The target is a winged helix-turn-helix domain-containing protein from unclassified Nocardioides: MIEVQDIRLDPVSRRTWRGSKEVVLSRKEFDLVQALMERAGRVVSRDELMREVWHTTFWTSSKTIDVHLGWVRRKLGDDSRHPRLITTIRGEGLRFETEDHSN

The starting binder is a nanobody, numbered sequentially along its chain: QVQLQESGGGLVQPGGSLRLSCAASGRISSTYMMSWFRQAPGKEREFVAVATEGGAFTFYADSVQGRFTVSRDDAKNTVYLQMNSLKPEDTAVYYCAIIRRDSLIDDPAYWGQGTQVTVSS

Structure prediction before any mutation:
């Protein structure tokens, strides 16, 4: 069980919750969230995410991750304009926030 | 077993607009992504736009962001590309494509035949 903020993710059962509410993620959505949560607080590059989640070192577009991030944000209730869970660090990658930085 | 038919291409002056349509025949799941690619003469095919399930999310290549709009009509199995403020560099054959959910954007399962868009003064 991995827990960051109010998100809980169980790699064994492949189940995810936000608070008391279970969130159903697709296989790749789950793998993306798990990879980010395992590295919570660190910026994870898009290259690393493609290797860890899609098991590839070849692609011609970065939009694969952006599409799945959009689905993940909607399902977790994260706001892409004011994210509290997953922040895009332009030019570097994605970070799962360890704390809600609403200050 | 899916066939894609593009339409709406043509010749247009710079600053003009076109709307492309692509109808899918055969059975597709609402979980497939519908997308547009383009290939200019002498260049590799490049991503233009994608619409996810029901048009819930759209994503664009940087070169077309703010000028092009992708949309879906799932009742008609049709994706559209509204192209505004067209520039000569938008000249290309435009391809419709279907991408399986969880697949790489660069690896569509089905391709259309293409429609020519020419932007010239």
């Amino acid at each position: 069980m991995i827990e960051v903020q109010d998100i809980r993710l169980d790699p064994v059962s492949r189940r995810t919750w936000r608070g008391s509410k279970e969130v159903v993620l697709s296989r790749k959505e789950f793998d993306l969230v798990q990879a980010l949560m395992e590295r919570a607080g660190r910026v994870v590059s898009r290259d690393e995410l493609m290797r860890e989640v899609w098991h590839t070192t070849f692609w011609t577009s970065s939009k694969t991750i952006d599409v799945h991030l959009g689905w993940v944000r909607r399902k977790l209730g994260d706001d892409s304009r004011h994210p509290r869970l997953i922040t895009t660090i332009r030019g570097e990658g994605l970070r799962f926030e360890t704390e809600d930085h609403s200050n | 077993q899916v066939q894609l038919q593009e339409s709406g291409g043509g010749l247009v002056q710079p600053g003009g607009s076109l709307r492309l349509s692509c109808a899918a025949s055969g059975r597709i799941s609402s979980t497939y992504m519908m997308s547009w690619f383009r290939q200019a003469p002498g260049k590799e095919r490049e991503f233009v736009a994608v619409a996810t399930e029901g048009g819930a999310f759209t994503f664009y290549a940087d070169s077309v962001q703010g000028r092009f709009t992708v949309s879906r009509d799932d009742a008609k199995n049709t994706v559209y590309l509204q192209m505004n403020s067209l520039k000569p560099e938008d000249t290309a054959v435009y391809y419709c494509a279907i991408i399986r959910r969880d697949s790489l954007i660069d690896d569509p399962a089905y391709w259309g035949q293409g429609t020519q868009v020419t932007v010239s003064s």

The site is largely helical. The nanobody's CDR2 covers the target's Val67, Trp71 and Arg74, while CDR3 runs past the target's Lys28, Trp54 and Thr64 to a loop holding Thr60 and Ser61. All structures and outcomes here are computed, with nothing measured in the laboratory.

## Position 56

Does the mutant with aspartate in place of CDR2's Ala56 lose affinity for the target? No, predicted affinity is preserved. Alanine only grazes the target's Arg74, and aspartate rests against it without forming a salt bridge. The starting design remains the running best.

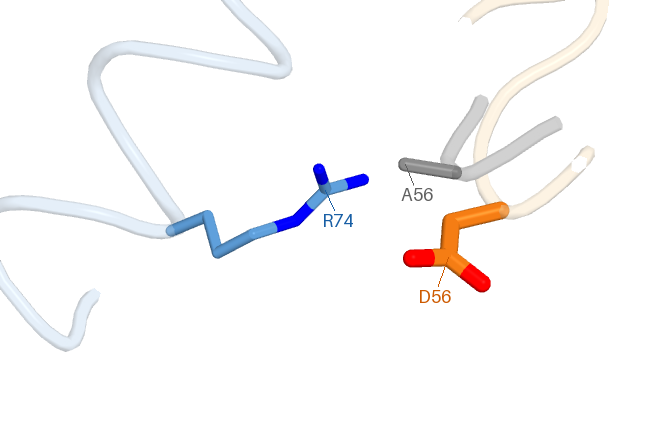
Aspartate in place of Ala56 beside Arg74, with old side chains gray, new ones orange and target residues blue. These views use one predicted model apiece and draw its polar contacts as dashes; the text goes by what most predictions agree on, which may be fewer bonds.

## Positions 57, 102 and 103

Do leucine in place of Phe57, phenylalanine in place of Asp102 and asparagine in place of Ser103 weaken or strengthen the association? They are predicted to weaken it, leaving no reliable pose. Phe57 originally covers the target's Gly70, Trp71 and Arg74, Asp102 hydrogen-bonds to its Ser26 and His68, and Ser103 contributes little contact. No single mutation can be blamed.

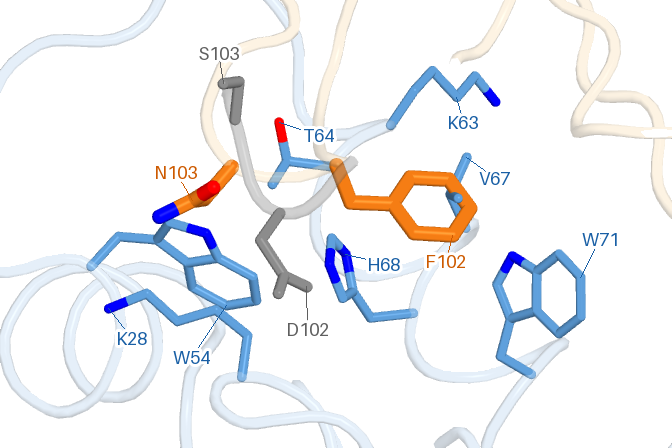
Phe102 and Asn103 overlaid on the earlier pose, near the target's Lys28, Trp54 and His68.

## Position 102

With only leucine in place of CDR3's Asp102, does the mutant bind more tightly than the running best? No, less tightly by prediction, and its placement is uncertain. Aspartate lies against the target's Lys28 and hydrogen-bonds to Ser26 and His68, a polar setting that probably suits a hydrocarbon side chain poorly.

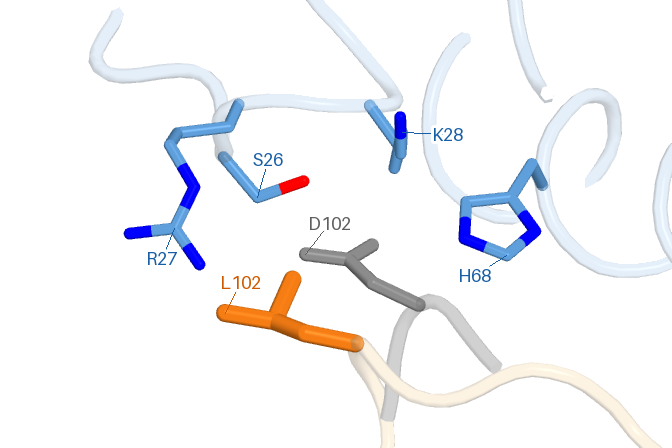
Leucine in place of Asp102, with the target's Ser26, Lys28 and His68.

## Positions 31, 101 and 104

Is affinity lost with asparagine in place of Thr31 and aspartate in place of both Arg101 and Leu104? Yes, a loss is predicted, with no dependable pose. Thr31 has no lasting contact, but Arg101 pairs with the target's Glu29, and Leu104 sits against its Trp54 and Thr64. Either aspartate could be costly, and this mutant cannot separate them.

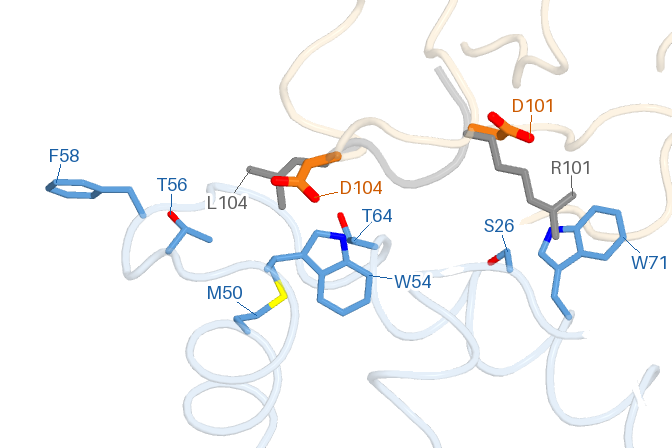
Asp101 and Asp104 overlaid on the earlier pose, near the target's Trp54, Thr64 and Trp71.

## Position 106

Does leucine in place of CDR3's Asp106 weaken or strengthen the association? It weakens the computed association, and the pose becomes unclear. Aspartate hydrogen-bonds to the target's Thr60 and to the backbone of Thr60 and Ser61, which leucine's side chain cannot do.

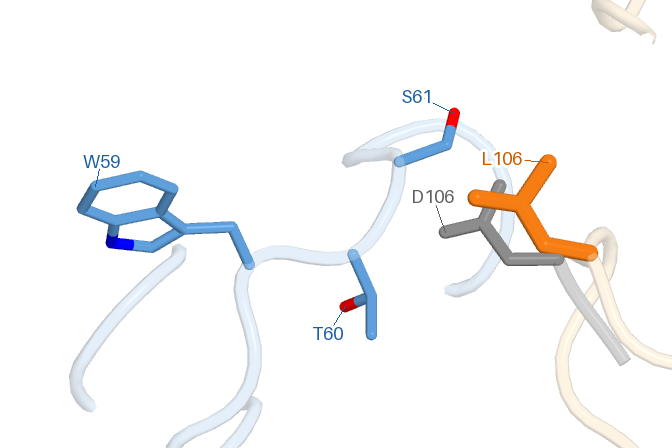
Leucine in place of Asp106, beside the target's Trp59, Thr60 and Ser61.

## Positions 57, 59 and 106

Is binding tighter with tyrosine in place of Phe57, lysine in place of Phe59 and isoleucine in place of Asp106? No, it is predicted to be looser, without a credible pose. Isoleucine lacks aspartate's hydrogen-bonding groups, and lysine replaces a ring lying on the target's Asp66 and Val67. Tyrosine's own effect stays hidden.

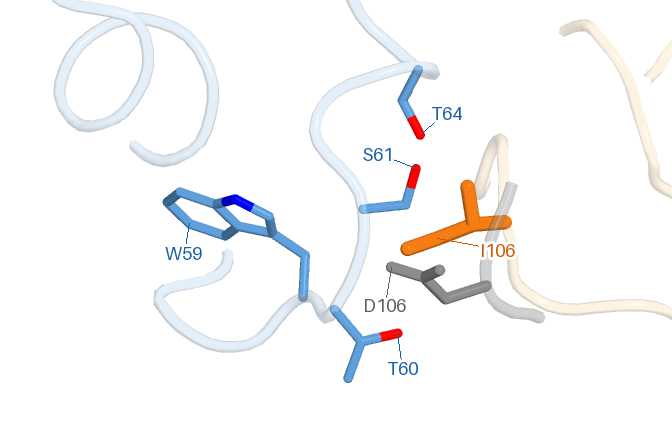
Ile106 overlaid on the earlier pose, near the target's Thr60 and Ser61.

## Position 57

Does the mutant with valine in place of CDR2's Phe57 lose affinity? Yes, predicted affinity falls, and no clear pose emerges. Valine is hydrophobic too, but probably too short to span the target's Gly70, Trp71 and Arg74 as the ring does.

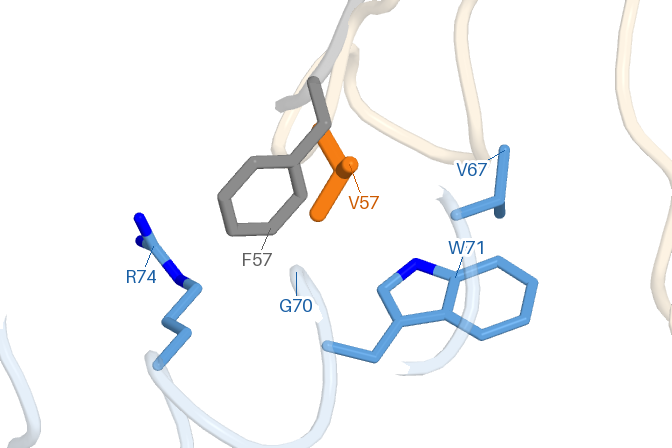
Valine in place of Phe57, facing the target's Gly70, Trp71 and Arg74.

## Positions 31, 53 and 56

Do serine in place of Thr31, leucine in place of Glu53 and glutamate in place of Ala56 weaken or strengthen the association? They strengthen it in the prediction. Glu56 forms a salt bridge with the target's Arg74, while positions 31 and 53 make no lasting contact before or after. Asp102 loses its bond to the target's Ser26. The bridge is a tempting explanation, but nothing isolates it here. All three mutations enter the running best.

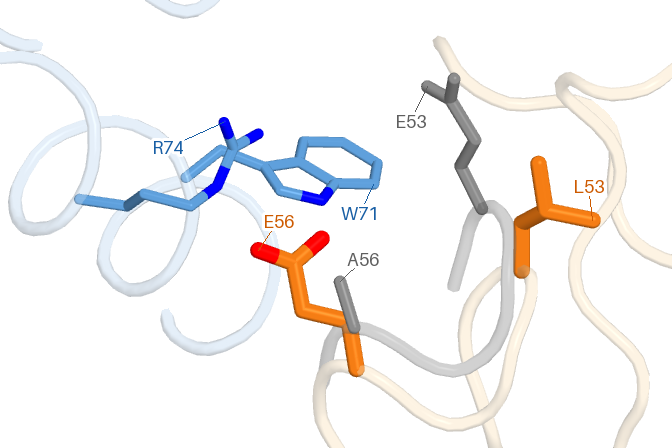
Glu56 and Leu53, with the target's Trp71 and Arg74.

## Position 106

With arginine in place of Asp106, does the mutant bind more tightly than the running best? No, it is expected to bind less tightly, and cannot be placed reliably. The backbone of the target's Thr60 and Ser61 presumably favors a short hydrogen-bond acceptor over a long, positive donor.

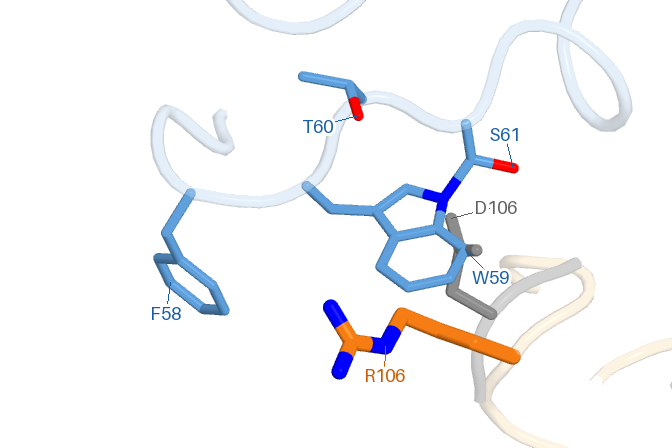
Arginine in place of Asp106, beside the target's loop from Phe58 to Ser61.

## Position 101

Does the mutant with histidine in place of CDR3's Arg101 lose affinity? No, it gains predicted affinity. In the running best, arginine only rests on the target's Trp71. Histidine keeps that contact and adds a hydrogen bond to Glu29 and a backbone-mediated one to His68, while the binder's Asp102 bonds to the target's Ser26 and Lys28 backbone. Shedding positive charge near the target's lysines may help. His101 is carried forward.

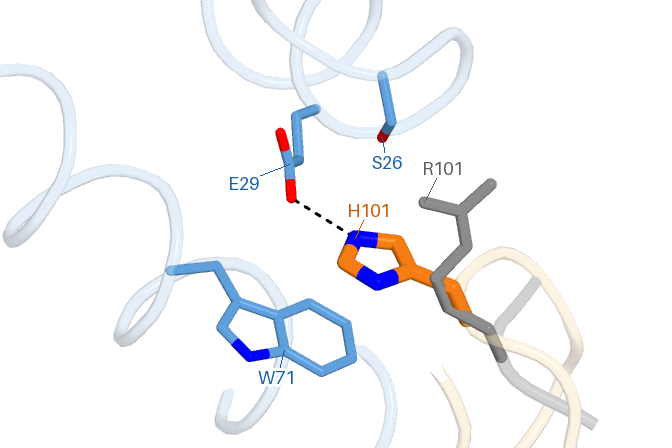
Histidine in place of Arg101, with the target's Ser26, Glu29 and Trp71.

## Position 106

Does tyrosine in place of Asp106 weaken or strengthen the association? It is modelled to weaken it. The ring lies against the target's Phe58 and Thr60, but the hydrogen bonds to Thr60 and Ser61 vanish. Packing apparently cannot make up for them.

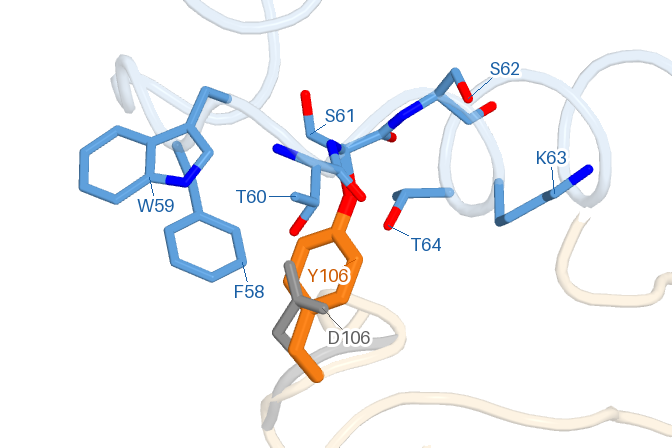
Tyrosine in place of Asp106, near the target's Phe58, Thr60 and Ser61.

## Position 56

With lysine in place of Glu56, does the mutant bind more tightly than the running best? No, about as tightly by prediction. The salt bridge to the target's Arg74 disappears, and lysine scarcely reaches that residue. Other contacts shift, with the binder's Phe57 settling against the target's Arg74 and Lys75. The bridge thus seems dispensable, though Glu56 stays.

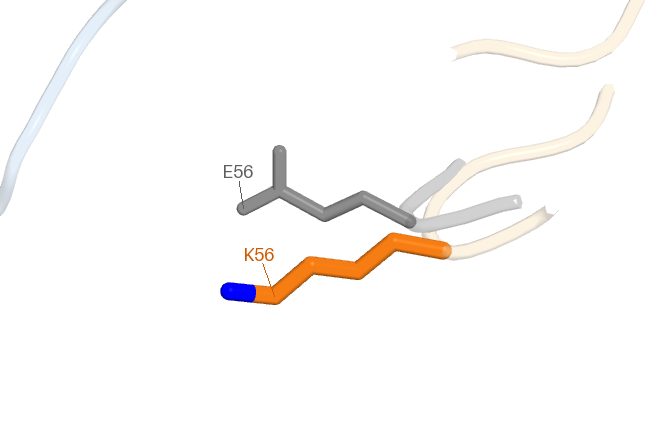
Lysine in place of Glu56, with the old binder overlaid on the new pose and no target residue near enough to draw.

## Positions 57, 104 and 106

Is affinity lost with methionine in place of Phe57 and alanine in place of both Leu104 and Asp106? Yes, computed affinity drops. Methionine keeps the contacts with the target's Gly70 and Trp71. Ala104, however, only brushes the target's Trp54 and Thr64, and Ala106 loses the hydrogen bonds to its loop. The alanines are the likelier cause, though neither is isolated.

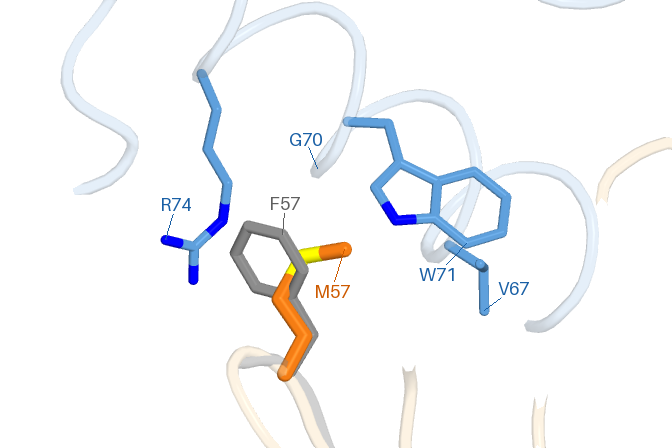
Methionine in place of Phe57, facing the target's Gly70, Trp71 and Arg74.

## Position 104

Does aspartate alone in place of CDR3's Leu104 weaken or strengthen the association? It greatly weakens the predicted association, leaving no trustworthy pose. Leucine nestles among the target's Trp54, Thr56 and Thr64, where a carboxylate would probably give up water without finding a compensating charge.

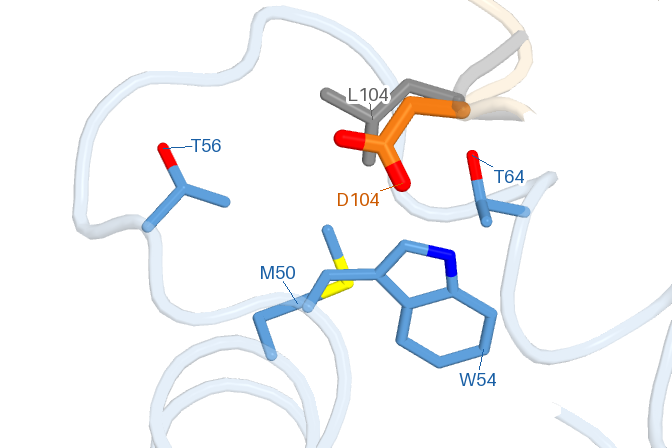
Asp104 overlaid on the earlier pose, among the target's Met50, Trp54, Thr56 and Thr64.

## Position 101

With glutamate in place of His101, does the mutant bind more tightly than the running best? Yes, it is predicted to bind more tightly. Glutamate gives up histidine's hydrogen bonds and Trp71 contact, merely skimming the target's Ser26, Lys28 and His68. Elsewhere, the binder's Val50 meets the target's Val67 and Trp71, Phe57 reaches its Lys75, and Glu56 loses its salt bridge.

The contacts do not readily explain the gain, though moving from positive through largely neutral to negative may suit the nearby target lysines. Glu101 joins the running best.

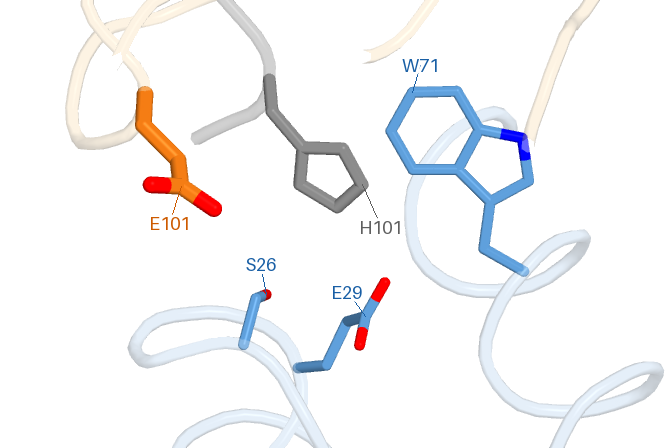
Glutamate in place of His101, with the target's Ser26, Glu29 and Trp71.

## Positions 33, 59 and 104

Is affinity lost with phenylalanine in place of Met33, arginine in place of Phe59 and asparagine in place of Leu104? Yes, the predicted loss is large, and the pose is unresolved. Beforehand, Met33 and Phe59 both touch the target's Trp71, and Leu104 lies against its Trp54. Polar replacements at two hydrophobic contacts plausibly hurt, but their shares are unknown.

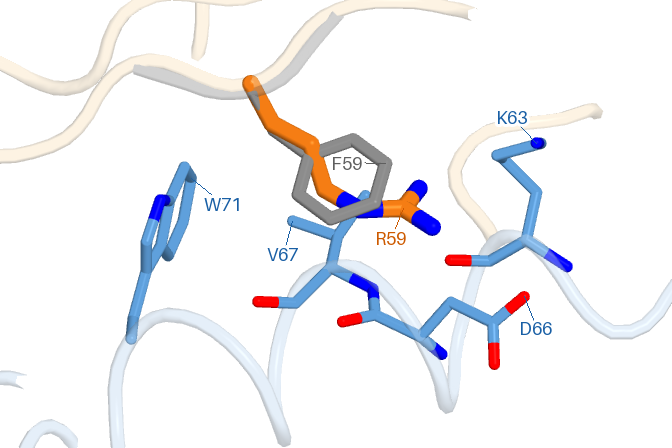
Arg59 overlaid on the earlier pose, near the target's Asp66, Val67 and Trp71.

## Position 57

Does tryptophan in place of Phe57 weaken or strengthen the association? It does neither appreciably in the prediction. Both rings cover the target's Trp71, Arg74 and Lys75, so the extra bulk seems tolerated without adding anything. Phe57 stays.

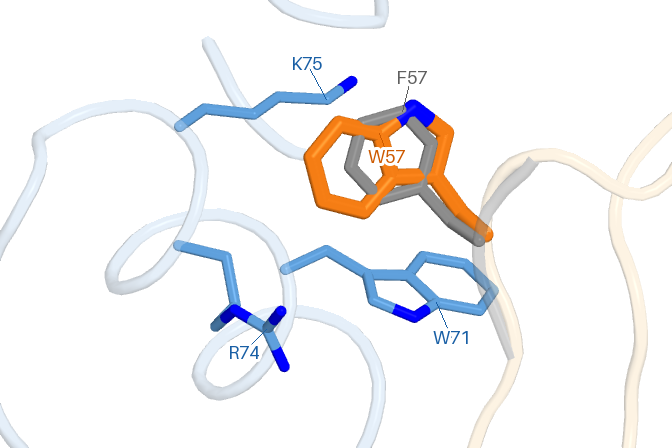
Tryptophan in place of Phe57, against the target's Trp71, Arg74 and Lys75.

## What the target favors

The best design overall carries Ser31, Leu53, Glu56 and Glu101: QVQLQESGGGLVQPGGSLRLSCAASGRISSSYMMSWFRQAPGKEREFVAVATLGGEFTFYADSVQGRFTVSRDDAKNTVYLQMNSLKPEDTAVYYCAIIREDSLIDDPAYWGQGTQVTVSS

It is predicted to bind far better than the start, although its modelled interface is only moderately certain.

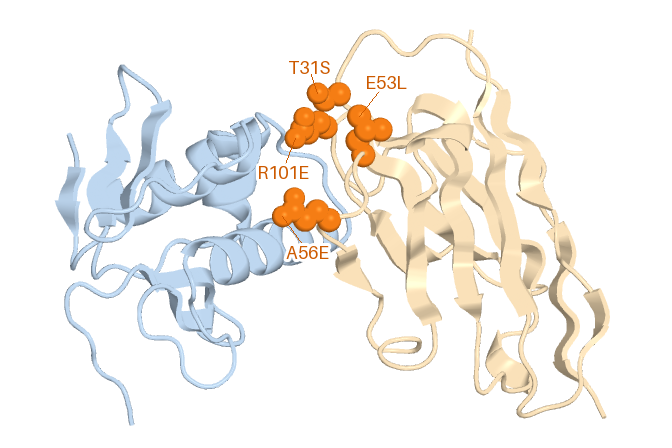
The final complex, with the target pale blue, the binder pale orange and mutated side chains as orange spheres.

The predictions favor hydrophobic cover for the target's Val67 and Trp71, supplied by the binder's Met33, Val50, Phe59 and an aromatic ring at 57. In CDR3, they favor leucine at 104 against the target's Trp54, beside Ile105 on its Lys63 and Thr64. Aspartates are preferred on either side, at 102 by the target's Lys28 and at 106 for hydrogen bonding to its Ser61 loop. At binder position 101, glutamate fares better than histidine or arginine, while 56 tolerates either charge.

They argue against valine at 57, leucine at 102, aspartate at 104, and hydrophobic or positive replacements at 106.